Client: The target is a thioesterase domain-containing protein from a Nitrospirota bacterium.

Target sequence: MKFASASGRWLIEDYNGGPEGLMRSLTQKVVDELPQDALGHVKGFAEFDGGEVYVSSTLIPVEINLSTKGKFKGGAITANMVLVFAELTADIMEQALELGKQKVETGFNCRFIKERKR

Starting minibinder: MKKDKLIERFLEVVKENGFPYDESLVEQLRKWVDESKNKYDLQEKIHKYIVKQMKSGNFSYIILADIFQLIILLVEEEE

Predicted complex (target, then binder):
Amino acid sequence: MKFASASGRWLIEDYNGGPEGLMRSLTQKVVDELPQDALGHVKGFAEFDGGEVYVSSTLIPVEINLSTKGKFKGGAITANMVLVFAELTADIMEQALELGKQKVETGFNCRFIKERKR
Amino acid sequence: MKKDKLIERFLEVVKENGFPYDESLVEQLRKWVDESKNKYDLQEKIHKYIVKQMKSGNFSYIILADIFQLIILLVEEEE
């Protein structure tokens, strides 16, 4: 069975909401750009001063689950996301990630500033 | 849960897909498989590991551990 992956890490600027809403929206927009019958995960993680949000979603069925620690009181949010799917190409997942990101930026009038991380 | 099959299948997938082999991660996976009472206990250990790696931004380990989670489901379905 063939697996591929895509990932990204960003600093989030000008977003007026909380990290839970951010990560739920990003995950949903990425999932919307993937084939409906794909086997795999979309996983995300956001950090903020005093806490964190973990998100995970599948596609069969689409089920977005969040887990939050700490309380957001404003400030910088960093986010990362990893996609791992069977029988999809890296190009498809990279496109889904980029398109999902762009839709969140447009929808919330915010910016995702790319960070490189190992 | 067929513990021997999980590790064997993971190693096959890692090799087939050209993912970097990491002996210490494989040894950790073997340990978690041996220690776990059932698939839910195993999944919880792997989930905690994934969250830790996501904090550190270690995408390679997140990807490998997530593949192992998917293999648990695939091996169960083969039964």
């Amino acid at each position: 069975m063939k697996f591929a992956s895509a990932s990204g890490r960003w600093l989030i600027e000008d977003y007026n909401g909380g990290p839970e809403g951010l990560m739920r929206s990003l995950t949903q927009k990425v999932v919307d750009e993937l084939p409906q019958d794909a086997l795999g995960h979309v996983k995300g993680f956001a950090e903020f001063d005093g806490g964190e949000v973990y998100v995970s979603s599948t596609l069969i069925p689409v089920e977005i689950n969040l887990s939050t620690k700490g309380k957001f009181k404003g400030g910088a949010i960093t986010a990362n996301m990893v996609l791992v799917f069977a029988e999809l190409t890296a190009d498809i997942m990279e496109q889904a990630l980029e398109l999902g990101k762009q839709k969140v930026e447009t929808g919330f009038n915010c910016r995702f500033i790319k960070e490189r991380k190992r | 849960m067929k513990k021997d099959k999980l590790i064997e299948r993971f190693l096959e997938v890692v090799k087939e897909n050209g993912f970097p082999y990491d002996e210490s991660l494989v040894e950790q996976l073997r340990k978690w498989v041996d220690e776990s009472k059932n698939k839910y206990d195993l999944q919880e250990k792997i989930h905690k590991y994934i969250v830790k790696q996501m904090k550190s931004g270690n995408f390679s380990y997140i990807i490998l551990a997530d593949i192992f989670q998917l293999i648990i489901l695939l091996v169960e379905e083969e039964e």

Consultant: Every structure and binding outcome here is computed, and none has been measured.

Client: What do Asn17Ser and Ile63Gln do to the binder?

Consultant: They make it a much poorer predicted binder. Asn17 hydrogen-bonds to the backbone of target Met1 and Phe3, while the shorter serine reaches only Phe3. Gln63 adds a hydrogen bond to target Ser5 but puts a polar group against target Val84. Either edit could be responsible.

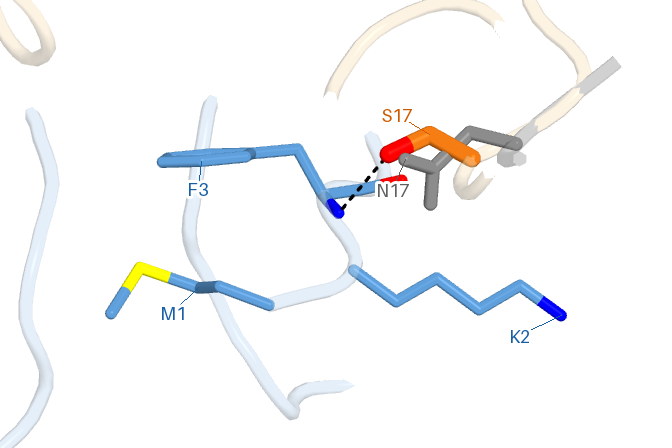
Asn17Ser beside target Met1, Lys2 and Phe3, with the old side chain gray, the new one orange and target residues blue. Throughout, dashed lines are the polar contacts of just the one model drawn; the description keeps to bonds found in a majority of the models.

Client: What about Lys55Ala, Asn58Ser, Ile67Leu and Leu74Met?

Consultant: Predicted binding is about the same, so the starting design remains the baseline. Ala55 gives up a salt bridge to target Glu52 but still touches target Phe45. Leu67 keeps the same partners, Met74 trades target Leu39 for Phe3, and position 58 makes no steady contact.

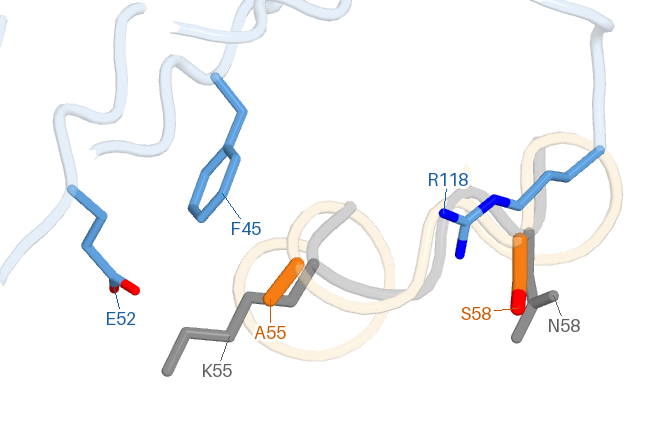
Lys55Ala and Asn58Ser with target Phe45, Glu52 and Arg118.

Client: And Phe59Thr with Asp66Tyr?

Consultant: That is a large predicted loss, with no reliable placement on the target. Phe59 rested against target Ser7, Asn80 and Val82, and Asp66 bonded to target His41 and Lys43. A bulky tyrosine may crowd that site, though the edits cannot be separated.

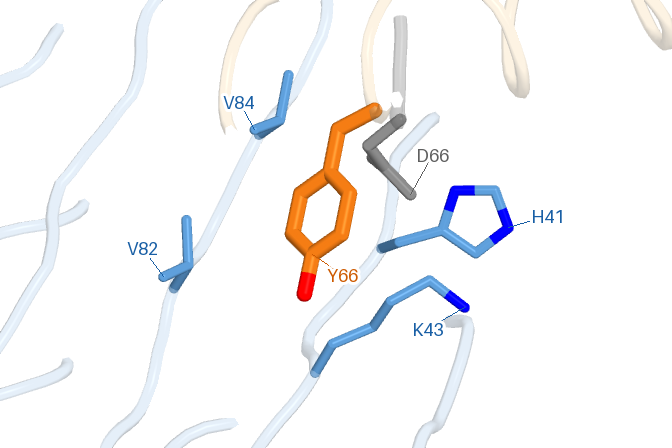
Asp66Tyr with target His41, Lys43, Val82 and Val84.

Client: Suppose the only edit is Asp66Thr?

Consultant: It is expected to hurt. Threonine still lies against target His41, Lys43 and Val84, but loses the hydrogen bond to His41 and the salt bridge to Lys43. In this setting, nothing seems to make up for them.

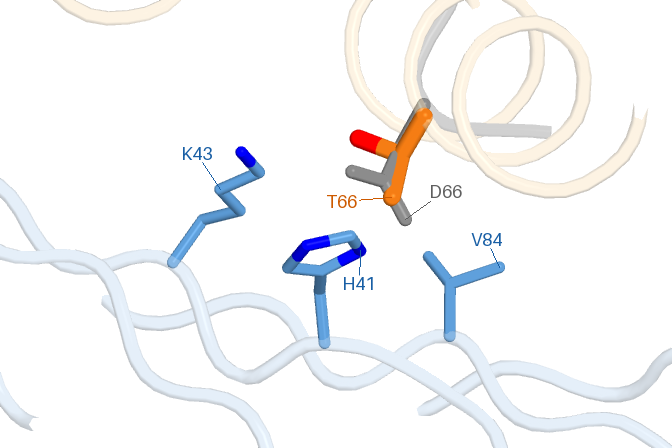
Asp66Thr with target His41, Lys43 and Val84.

Client: How do Asn17Leu, Asn58Arg, Gln69Ile and Leu70Phe fare?

Consultant: They give a far poorer predicted binder, with no dependable bound arrangement. Leucine and isoleucine side chains cannot replace the hydrogen bonds from Asn17 to the target backbone and from Gln69 to target Lys43. Phe70 may also be too big for the spot by target Gly40.

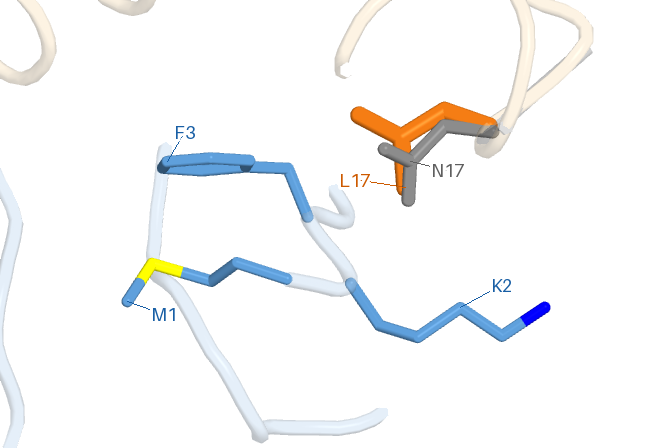
Asn17Leu, overlaid on the earlier design's pose, with target Met1, Lys2 and Phe3.

Client: What happens with His47Asp and Leu70Ile?

Consultant: The pair is a predicted gain and becomes the baseline. On the binder's third helix, His47 merely touched target Tyr54; aspartate also hydrogen-bonds to it and forms a salt bridge with target Lys43. On the fourth helix, Ile70 keeps target Phe3 and Gly40 and exchanges His41 for the hydrophobic Leu39 and Val84. Both edits plausibly contribute.

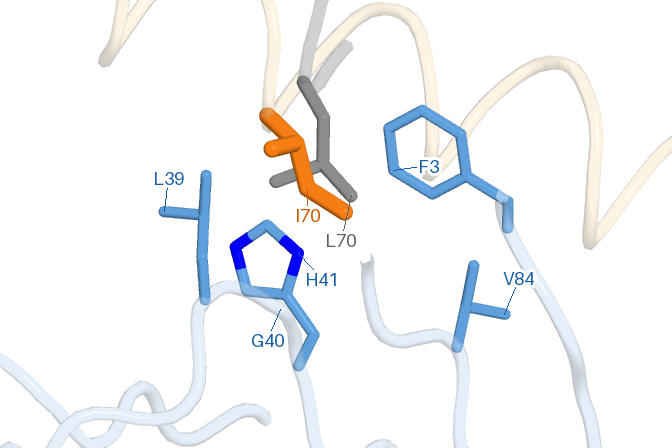
Leu70Ile with target Phe3, Leu39, Gly40, His41 and Val84.

Client: What of Glu16Asp, Asn17Trp, Lys55Phe and Ile63His?

Consultant: Together they are expected to hurt badly, and the binder finds no convincing position. Glu16 and Asn17, on its first helix, held the backbone at the start of the target chain. A shorter acid and a large ring may disrupt that grip, but the other edits could matter too.

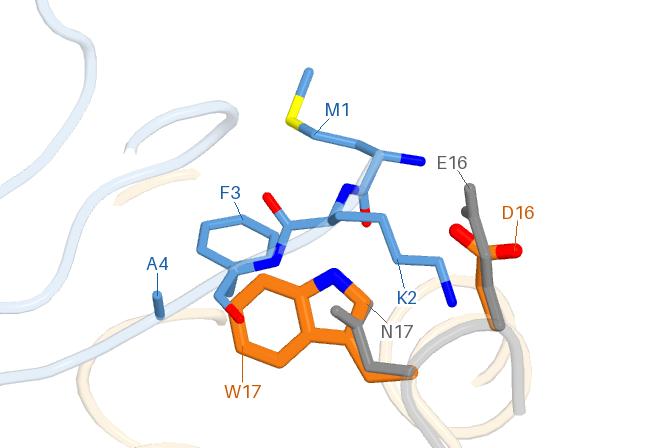
Asn17Trp and Glu16Asp, overlaid on the earlier design's pose, with target Met1, Lys2, Phe3 and Ala4.

Client: And Val51Thr alone?

Consultant: The predicted loss is large. Val51 sat against target Phe45 and Tyr54, whereas threonine only grazes Tyr54, and binder Asp47 also loses its packing on that ring. Swapping a methyl for a hydroxyl probably sacrifices nonpolar contact without reaching a polar partner.

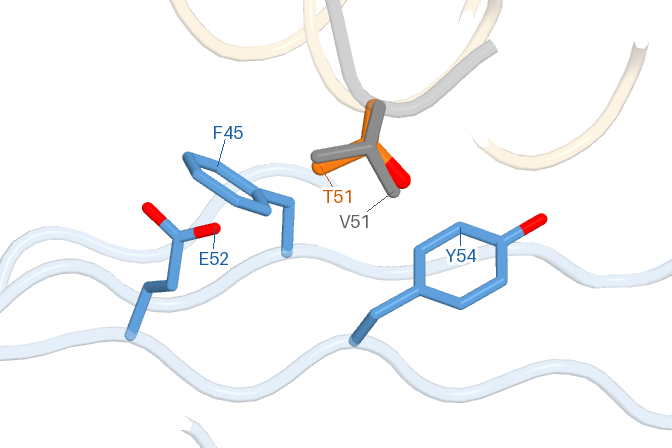
Val51Thr with target Phe45, Glu52 and Tyr54.

Client: How does Phe59Glu do?

Consultant: It yields a better predicted binder and is carried forward. In the baseline, Phe59 touched only target Val82. Glutamate instead hydrogen-bonds to target Ser7 and pairs with target Lys117, suggesting that this spot suits an acid better than a ring. Binder Asp66 meanwhile loses its salt bridge to target Lys43.

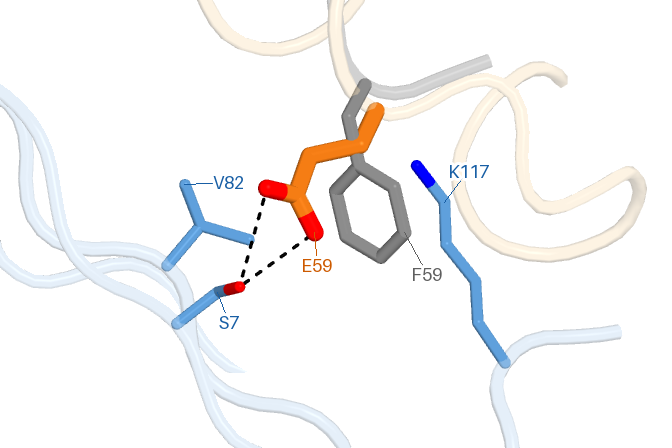
Phe59Glu with target Ser7, Val82 and Lys117.

Client: What comes of Val13Trp with Asn17Lys?

Consultant: A large predicted loss, leaving the binding position uncertain. Val13 nestled against target Phe3, where tryptophan may not fit. Lysine also lacks the amide with which Asn17 bonded to the target backbone.

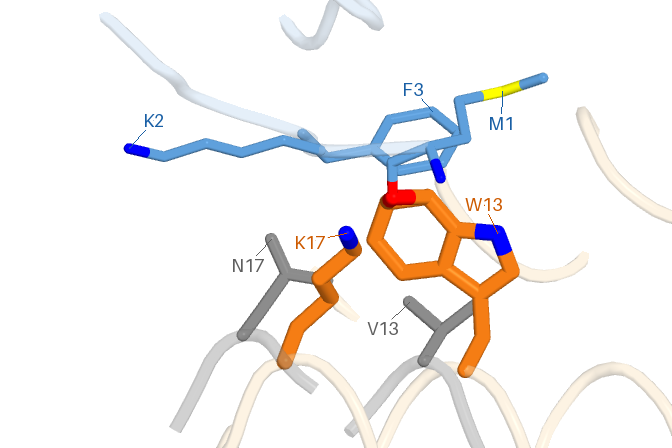
Asn17Lys and Val13Trp with target Met1, Lys2 and Phe3.

Client: And Asp47Ala with Glu59Gly?

Consultant: The result is a much poorer predicted binder that cannot be placed reliably. The edits remove the acids that engaged target Lys43 and Tyr54 on one hand, and Ser7 and Lys117 on the other. Glycine may also loosen the binder's helix.

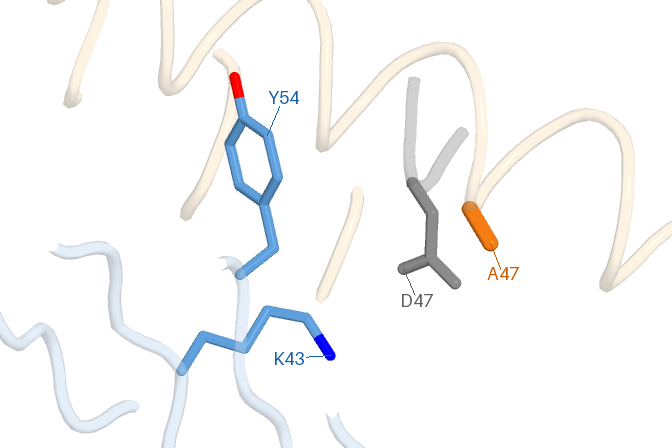
Asp47Ala with target Lys43 and Tyr54.

Client: What do Val51Tyr and Met54Leu bring?

Consultant: They are expected to hurt considerably. Tyr51 adds a hydrogen bond to target Glu52, but binder Asp47 and Ile50 lose their hold on target Tyr54. Leu54 no longer touches target Gly44 as methionine did. The bulkier ring or the branched leucine may shift the helix.

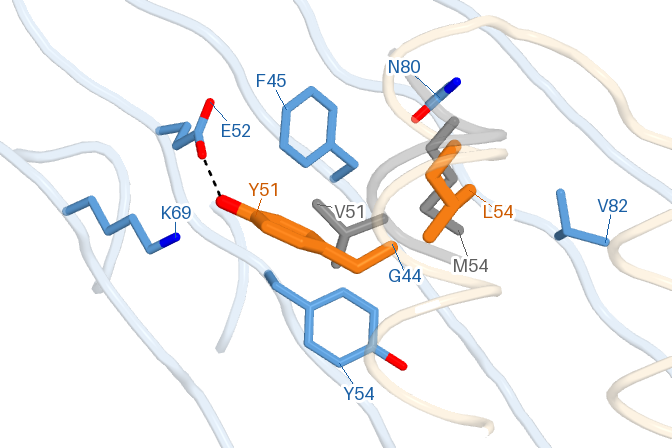
Met54Leu and Val51Tyr with target Gly44, Phe45, Glu52, Tyr54, Lys69, Asn80 and Val82.

Client: How about Ile62Met and Ile67Val?

Consultant: Predicted binding is essentially unchanged, and the baseline stands. Met62 keeps target Val82 and also reaches Lys43, while the smaller Val67 keeps target Phe3 but loses Val84. Both positions seem to tolerate modest hydrophobic swaps, unless the effects cancel.

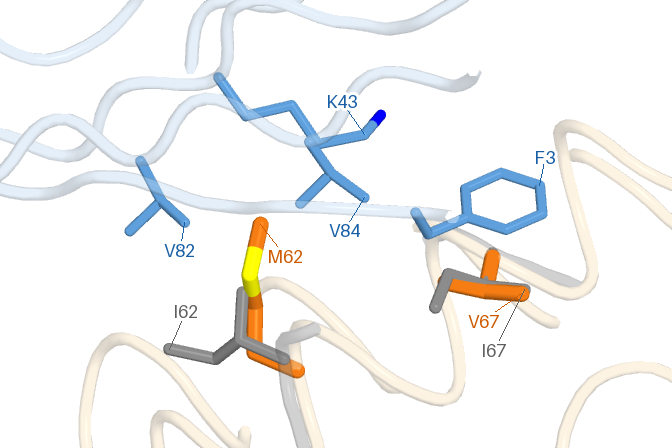
Ile67Val and Ile62Met with target Phe3, Lys43, Val82 and Val84.

Client: What about Phe19Ser, Asp47Asn, Lys55Pro and Glu59His?

Consultant: That is a heavy predicted loss, with no trustworthy model of the complex. Phe19 only brushed target Phe3, but the other edits remove charges paired with target Lys43, Glu52 and Lys117. Proline could also distort the binder's third helix.

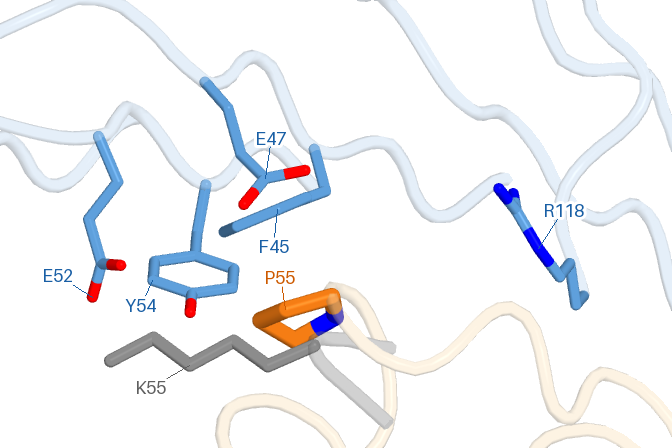
Lys55Pro with target Phe45, Glu47, Glu52, Tyr54 and Arg118.

Client: And Glu16Pro, Asp66Asn, Ile70Lys and Leu74Met?

Consultant: These make a far poorer predicted binder, without a clear docking position. Lys70 would bring a charge among target Phe3, Leu39 and Val84, and Pro16 cannot make glutamate's hydrogen bond to target Met1. Those are likelier causes than Leu74Met, which appeared in a neutral round.

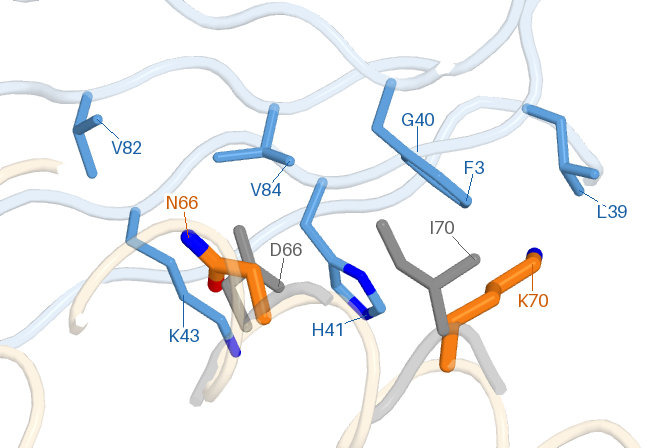
Ile70Lys and Asp66Asn with target Phe3, Leu39, Gly40, His41, Lys43, Val82 and Val84.

Client: What follows from Val51Glu, Asp66Thr, Leu73Tyr and Glu76Asp?

Consultant: They are expected to help, and all enter the baseline. Glu51 leaves target Phe45 but keeps Tyr54 and forms a salt bridge with target Lys69, despite the nearby negative charge of target Glu52. Leu73 hardly reached target His41, whereas Tyr73 rests on target Leu39. Binder Met54 gains target Asn80 and Val82, and position 76 has no steady contact.

Thr66 again loses the hydrogen bond to target His41. That edit was a predicted loss alone, so its companions may outweigh it, or it may cost less with aspartate's salt bridge already gone.

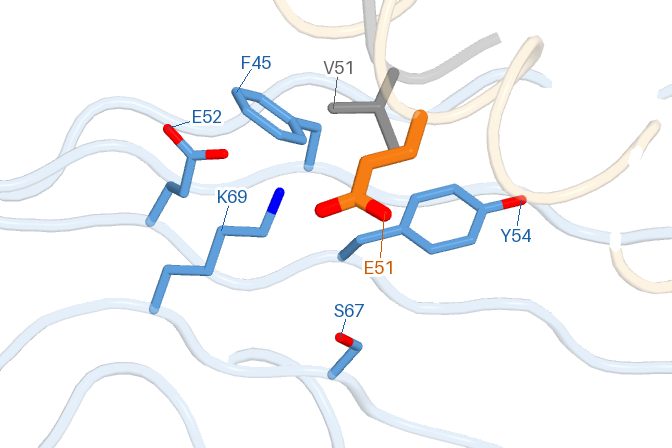
Val51Glu with target Phe45, Glu52, Tyr54, Ser67 and Lys69.

Client: How do Asp47Ala, Glu51Tyr, Glu59Gln and Ile63Val compare?

Consultant: They amount to a predicted loss. Ala47 gives up the bonds to target Lys43 and Tyr54. Tyr51 hydrogen-bonds to target Glu52 and packs more widely, but forfeits the salt bridge to target Lys69. Gln59 and Val63 keep their predecessors' contacts, so the missing charge pairs are the likelier explanation.

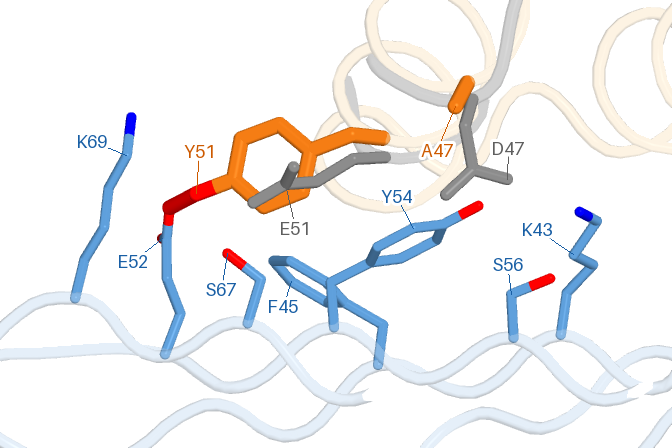
Glu51Tyr and Asp47Ala with target Lys43, Phe45, Glu52, Tyr54, Ser56, Ser67 and Lys69.

Client: Which design is best overall?

Consultant: The one carrying His47Asp, Val51Glu, Phe59Glu, Asp66Thr, Leu70Ile, Leu73Tyr and Glu76Asp. It is a far better predicted binder than the start, with a confidently modelled interface.

Final sequence: MKKDKLIERFLEVVKENGFPYDESLVEQLRKWVDESKNKYDLQEKIDKYIEKQMKSGNESYIILATIFQIIIYLVDEEE

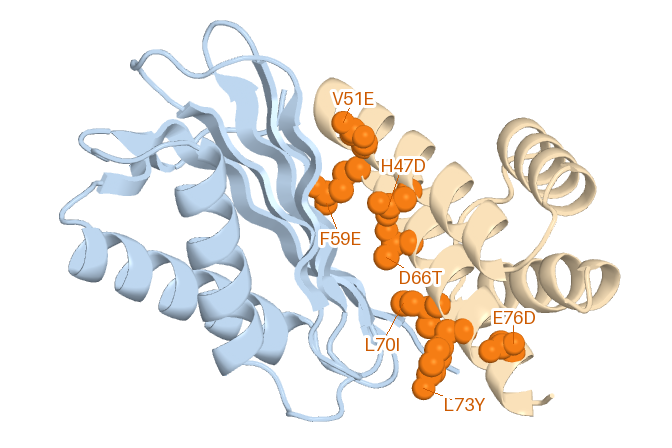
The whole final complex, with the target pale blue, the binder pale orange and side chains that differ from the start as orange spheres.

Client: So what does this target want from a binder?

Consultant: The predictions favor hydrophobic cover for its strands, with acids that can reach its lysines. Binder Val13, Phe19, Ile67 and Ile70 surround target Phe3, while Ile62 and Ile63 cover target Val82 and Val84. Binder Met54 lies across target Gly44, Phe45 and Tyr54, and Tyr73 and Leu74 meet target Leu39.

Among polar positions, they favor Asp47 facing target Lys43 and Tyr54, Glu51 reaching target Lys69, and Glu59 by target Ser7. Only Phe59Glu is a predicted gain in isolation, and its salt bridge to target Lys117 does not persist in the final model. Binder Glu16 and Asn17 hold the target's backbone at Met1 to Phe3, and Gln69 bonds to target His41 and Lys43.

The predictions argue against threonine or tyrosine at binder position 51. They also disfavor replacing Asn17 or Asp47, putting proline in the helices, and placing large rings at 13 or 66 or a charge at 70, although those edits only ever come alongside others.